The surface this nanobody covered was a mostly helical patch on an HTH merR-type domain-containing protein from Lysinibacillus. One helix offered a strip of hydrophobic side chains interspersed with polar ones, and another bordered the site. All structures and outcomes here came from computational prediction, with no experimental check.

Target sequence: MNTKAMYEKTGVSERTIQNHMKEVRYFIPGFAMNRRGNNYFTPLEAEAYYVMIRIIEETNNVKFGIRALIEYMERQRVLARINTIVNNDPF

Starting nanobody: QVQLVESGGGLVQPGGSLRLSCAASGFTLSDYNMYWVRQAPGKGPEWLSHMNGKDGTTKYTDSVKGRFTISRDNAKNTLYLQMNSLKPDDTAVYYCVAHSQVNRYLNYWGQGTQVTVSS

In silico complex, binder last:
Amino acid sequence: MNTKAMYEKTGVSERTIQNHMKEVRYFIPGFAMNRRGNNYFTPLEAEAYYVMIRIIEETNNVKFGIRALIEYMERQRVLARINTIVNNDPF
Amino acid sequence: QVQLVESGGGLVQPGGSLRLSCAASGFTLSDYNMYWVRQAPGKGPEWLSHMNGKDGTTKYTDSVKGRFTISRDNAKNTLYLQMNSLKPDDTAVYYCVAHSQVNRYLNYWGQGTQVTVSS
């Protein structure tokens, strides 16, 4: 999904989304970026961003939101590896 | 709303036993693939055990096979890890993890419970 679709889904303005992506990309280069360099969220990246937004709303702190996004991405990678080992199942 | 709460951790001597509990709320355990994962200081997360939500089948990593047993009580919506013959190398934070069978991106992690195996 692009930033317009993300704005429609979350109510977070496209400008705010761009500012969030700038900060996230310091820690995860290329997060939510297509080959043209525009914002584009894969299903995984969308879920990670929803976690970030929720934590920002709860804490009023962007840095806590970024930490939560990074943690979600790391945890999802762990689970993907576990699923490969345990179930030999793409899901 | 969704919550996983681990308990039963603590300090135990080598050779001892502990039973970890993971109480789930906001969802039904049998709808999810359930895992026990641990993280020792300075190390990455390590998968230990899995229970398939639907058929209840179980799997274990080699280092805990024969010593650890995953089980659940559906009436209490609670997952367990019975840990026997504990070793200092088992010292870690232990996490209960739920992973959706219908949405691969939907997962829940507890806050973890500390297990310390030391003389």

Numbering runs sequentially along each chain, without an antibody scheme. At the start, the binder's Tyr35, Pro45, Trp47, His50 and Lys59 lay along the target's Val78, Leu79, Ile82, Ile85 and Val86. The binder's CDR3 loop also covered Leu79 and reached across Gln76 and Tyr72 to Pro43, Leu44 and Glu47. Each trial mutated the best design so far, called the template, and was compared with it.

The first trial, H99L/N103L in CDR3, gave a poorer predicted binder. His99 had rested on the target's Leu79 and hydrogen-bonded to Asn83, while Asn103 only grazed Glu47 and Phe91. Leucine side chains cannot form hydrogen bonds, but the variant had no reliable binding pose, so the cause remained uncertain.

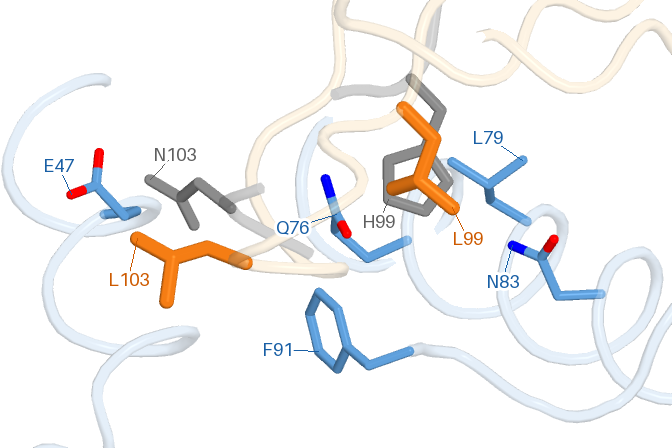
H99L/N103L near target Glu47, Leu79 and Asn83, with old side chains gray, new ones orange and target residues blue. Throughout, dashed lines are the polar contacts of just the one model drawn; the text counts only contacts that most of the models share.

With L29F/Y35L/R104Y, predicted binding was stronger. In CDR1, position 29 made no lasting contact either way, and Leu35 kept tyrosine's packing on the target's Leu79 and Ile82. Both positions 35 and 99 lost their hydrogen bonds to Asn83. In CDR3, Tyr104 retained arginine's backbone bond to Gln76 and traded Phe91 for Ala80 and Asn83. Better hydrophobic fit may have outweighed the lost bonds, though no mutation could be credited alone. This became the template.

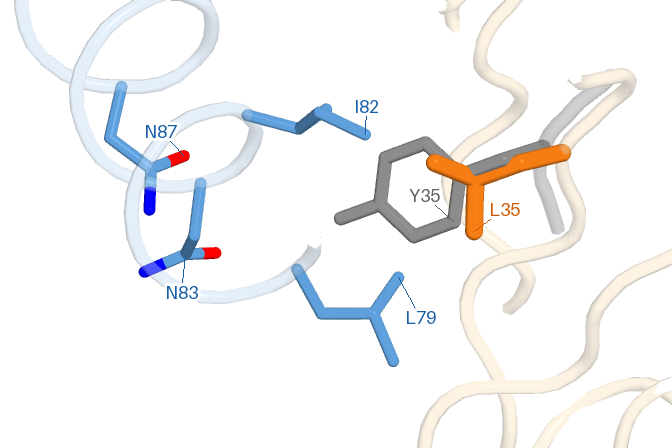
Y35L beside target Leu79, Ile82 and Asn83.

Y105L/L106E/N107G left predicted binding about the same. Leu105 gave up tyrosine's packing on the target's Pro43, Leu44, Glu47 and Gln76, and its backbone bond moved from Tyr72 to Gln76. Glu106 lost a faint contact with Glu47, and Gly107 lost asparagine's bond to Gln76 and most of its contact with Leu79. The binder's Pro45 picked up Glu74, but the contacts did not explain why so many losses were tolerated. The template stayed.

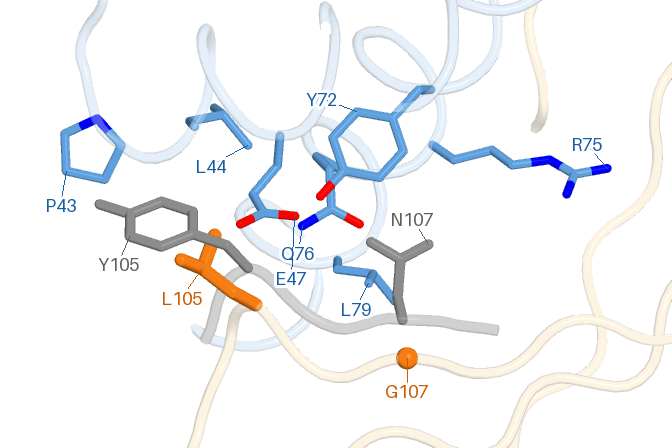
Y105L/N107G with target Pro43, Leu44, Glu47, Tyr72 and Gln76.

N103H/N107Q was computed to be favorable. His103 made no lasting contact. Gln107 kept asparagine's bond to the target's Gln76 and its contact with Leu79, added packing on Tyr72, Arg75 and Gln76, and hydrogen-bonded to Tyr72 through both its own backbone and the target's. The binder's Leu106 also settled against Glu47, while Tyr104 left Ala80. Glutamine's extra reach plausibly helped, although it was not tested alone. Both mutations were carried forward.

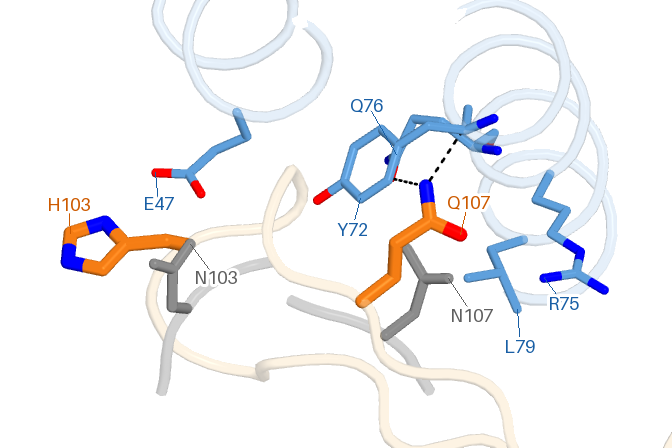
N103H/N107Q with target Glu47, Tyr72, Arg75, Gln76 and Leu79.

Q107H then produced a far better predicted binder and became the template. Histidine reproduced glutamine's packing and hydrogen bonds, so the contacts alone did not account for the gain. Its flat, less flexible side chain may have fitted more snugly among the target's Tyr72, Arg75, Gln76 and Leu79 while still offering polar atoms.

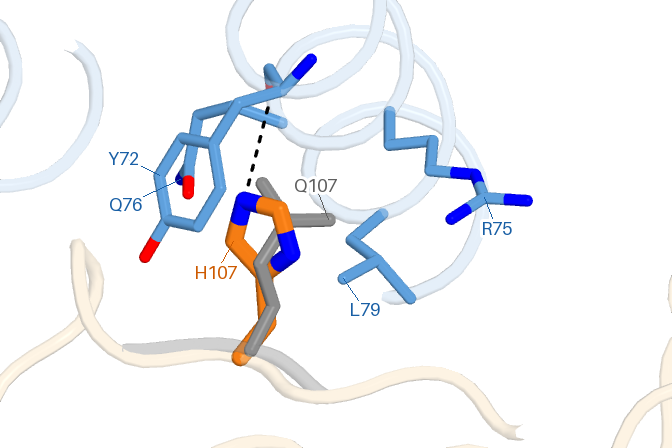
Q107H among target Tyr72, Arg75, Gln76 and Leu79.

Predicted binding was much weaker with Y105F/H107A. Phe105 still covered the target's Pro43, Leu44 and Glu47, but its backbone bond switched from Tyr72 to Gln76. Ala107 merely brushed Leu79, losing histidine's whole network. The binder shifted, and its Trp47 lost contact with Val86 and its Lys59 the bond to that residue's backbone. Truncating position 107 was a likely cause, though the missing tyrosine hydroxyl may also have mattered.

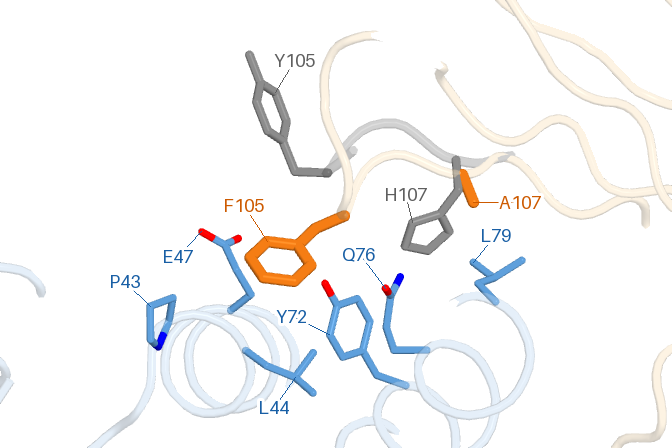
Y105F/H107A near target Glu47, Tyr72 and Gln76, with the old binder overlaid on the new pose.

T58L in CDR2 made no appreciable difference to predicted binding. Neither threonine nor leucine held a contact with the target, so the added hydrophobic surface apparently had nothing to meet. The template kept Thr58.

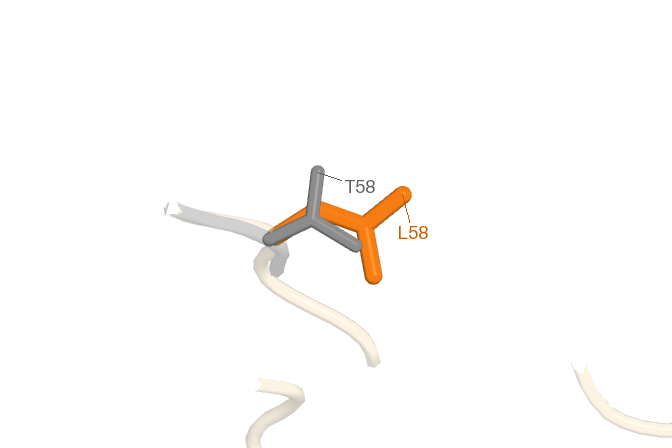
T58L, with no target residue near enough to show.

Y105I was computed to be strongly unfavorable. Isoleucine still touched the target's Pro43, Leu44 and Glu47 and kept the backbone bond to Tyr72, but the binder's His107 lost its own backbone bond to Tyr72. A side chain that branches close to the backbone may have disturbed the loop.

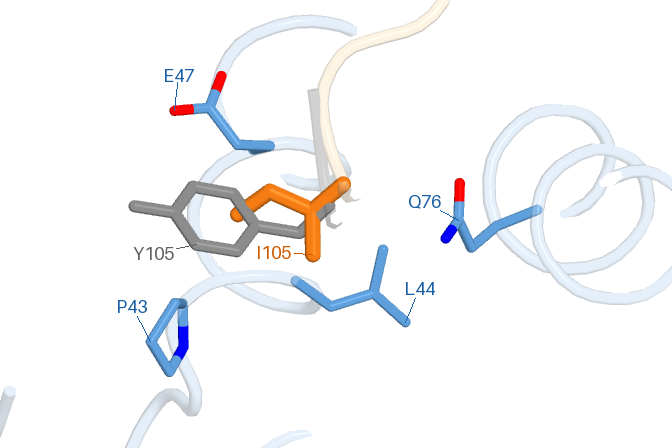
Y105I facing target Pro43, Leu44 and Glu47.

H107F made a much poorer predicted binder, for which no dependable pose emerged. Phenylalanine is larger than histidine and lacks its ring nitrogens, so it may have been too bulky or too nonpolar for the space by the target's Tyr72 and Gln76.

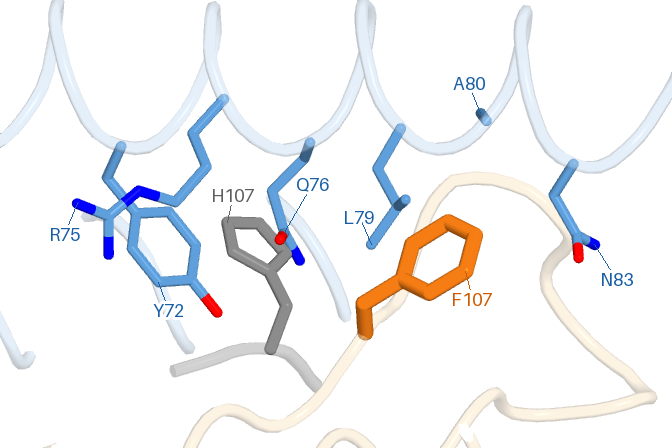
H107F among target Tyr72, Arg75, Gln76 and Leu79.

After L35W/Y104S/Y105N, predicted binding was far weaker. The mutations put a large ring where leucine had met the target's Leu79 and Ile82, and removed both CDR3 tyrosines, including the one covering Pro43, Leu44 and Glu47. Crowding and lost packing were both plausible, but the pose was too uncertain to tell.

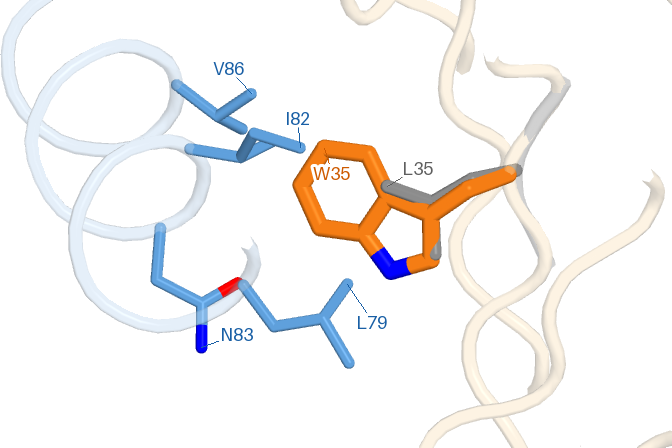
L35W near target Leu79 and Ile82, overlaid on the template's pose.

Y105K was also computed to be highly unfavorable, and the binder could not be placed with confidence. Lysine might in principle pair with the target's Glu47, but a flexible, charged chain was probably a poor substitute for a ring lying against Pro43 and Leu44.

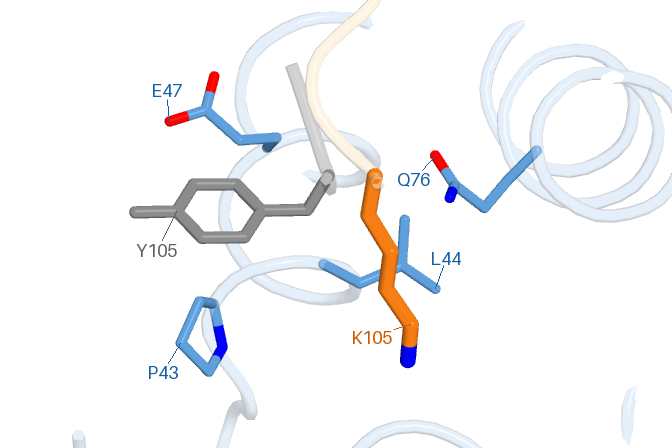
Y105K near target Pro43, Leu44 and Glu47, overlaid on the template's pose.

The K59N/H99N/Y105S variant was a far poorer predicted binder, again without a trustworthy pose. Lys59 had packed on the target's Val86 and bonded to its backbone, His99 had covered Leu79, and Tyr105 had reached the bordering helix. All three replacements were smaller and may have fallen short of those partners.

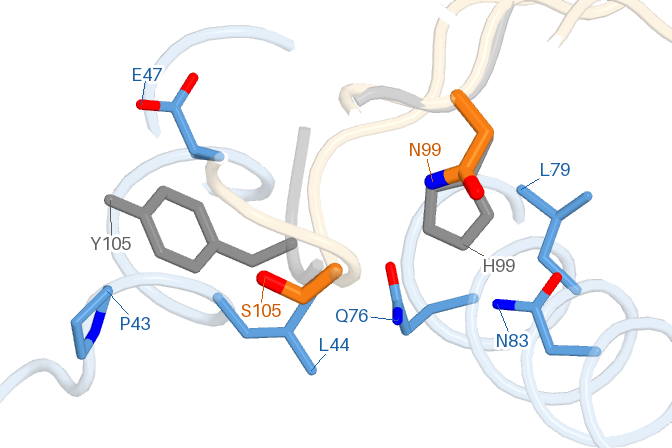
H99N/Y105S near target Leu44, Glu47, Leu79 and Asn83, overlaid on the template's pose.

For H99Y/Y105L, predicted binding was much weaker. Tyr99 kept the target's Leu79 and added Phe91 and a hydrogen bond to Asn83, while Leu105 retained tyrosine's partners. However, the pose moved: the binder's Trp47 left Val86, Lys59 lost its backbone partner there, and Val97 left Leu79. The local gains apparently came at the expense of the wider fit.

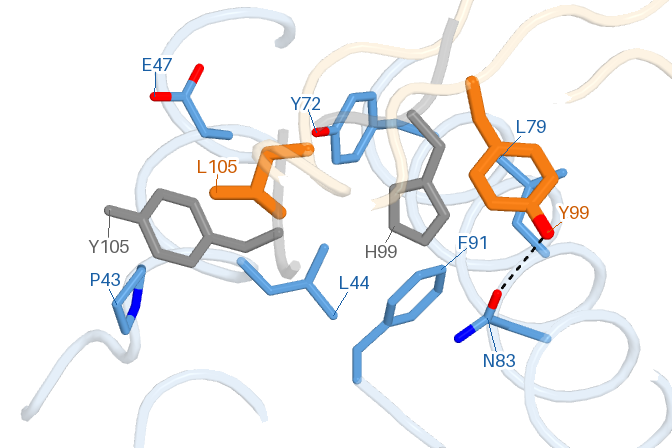
H99Y/Y105L with target Leu44, Glu47, Leu79, Asn83 and Phe91.

T58R/Y104W/L106A was computed to be unfavorable. Arg58 found no steady partner. Trp104 kept the backbone bond to the target's Gln76 and added packing on Leu44 and Gln76, whereas Ala106 lost leucine's contact with Glu47 and only skimmed Tyr72. That loss may have outweighed the larger ring's contribution.

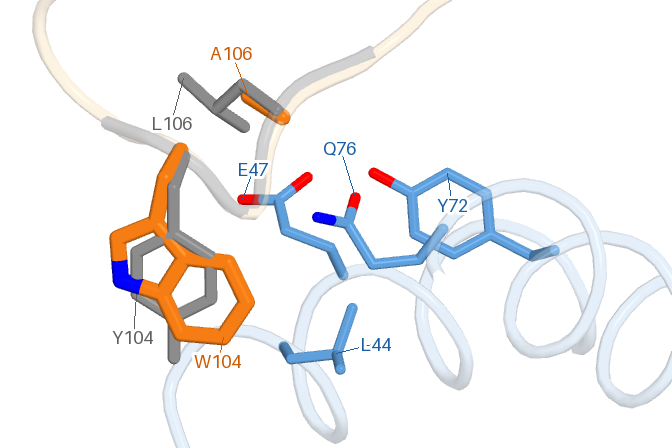
Y104W/L106A with target Leu44, Glu47, Tyr72 and Gln76.

Y104P/H107Q yielded a much poorer predicted binder. Pro104 preserved the backbone bond to the target's Gln76. Gln107 still bonded to Gln76 and touched Tyr72 and Leu79, but lacked histidine's bonds to Tyr72, and the binder's Trp47, Leu106 and Trp109 each lost packing. Glutamine had already fared much worse than histidine here, and proline may also have constrained the loop.

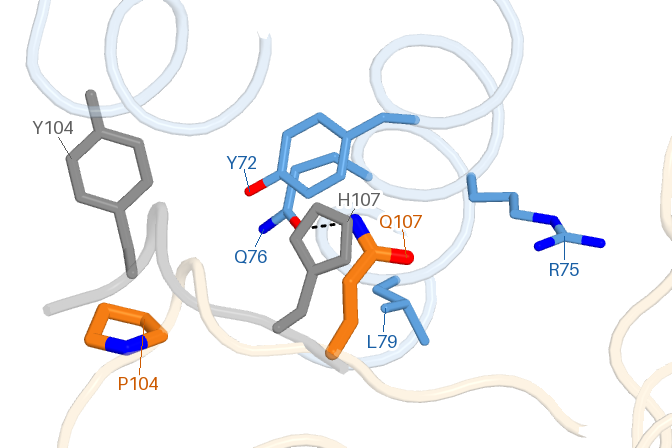
Y104P/H107Q with target Tyr72, Arg75, Gln76 and Leu79.

With L35F, predicted binding was far weaker and no credible pose was found. Leucine had fitted against the target's Leu79 and Ile82, where a rigid ring may have been harder to accommodate. The starting design had held a tyrosine there, however, so any such limit probably depended on the surrounding residues.

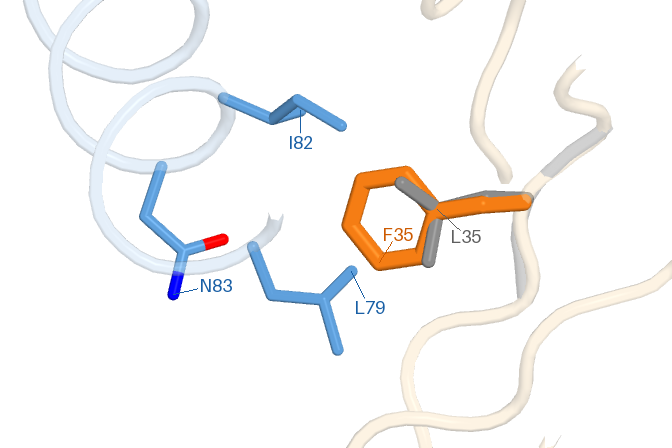
L35F near target Leu79 and Ile82, overlaid on the template's pose.

The best design was the template established by Q107H, carrying L29F/Y35L/N103H/R104Y/N107H relative to the start. It was a far better predicted binder than the original, with a confidently modelled interface.

Final nanobody: QVQLVESGGGLVQPGGSLRLSCAASGFTFSDYNMLWVRQAPGKGPEWLSHMNGKDGTTKYTDSVKGRFTISRDNAKNTLYLQMNSLKPDDTAVYYCVAHSQVHYYLHYWGQGTQVTVSS

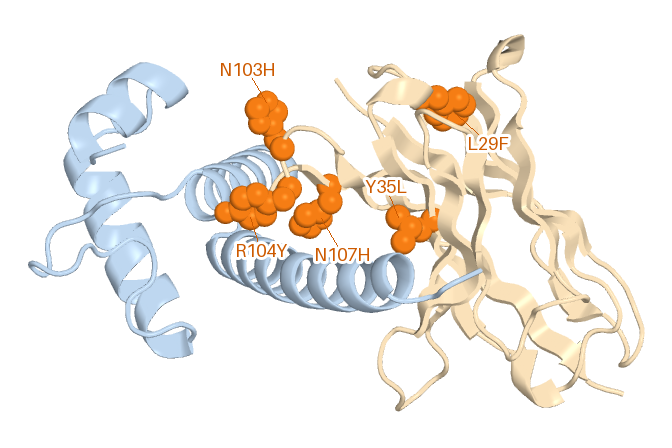
The final complex, with the target pale blue, the binder pale orange and side chains changed from the start as orange spheres.

For this target, the predictions favored a compact, polar ring at binder position 107, where histidine packed among Tyr72, Arg75, Gln76 and Leu79 and took part in hydrogen bonds to Tyr72 and Gln76. Glutamine and phenylalanine were much poorer. At 105 they favored tyrosine against Pro43, Leu44 and Glu47. Isoleucine and lysine each did badly alone, and the only tolerated replacement was leucine, alongside other mutations before His107 was present.

Along the target's hydrophobic strip, the favored arrangement placed the binder's Leu35, Val97, His99 and Trp109 on Leu79, Pro45 on Val78, and Trp47, His50 and Lys59 around Val86. Tyr104 supplied a backbone bond to Gln76 and Leu106 packed on Glu47, while a hydrogen bond to Asn83 appeared dispensable. The predictions argued against enlarging Leu35 to an aromatic residue, replacing His107 or Tyr105, and adding local contacts at the cost of the binder's hold on Leu79 and Val86.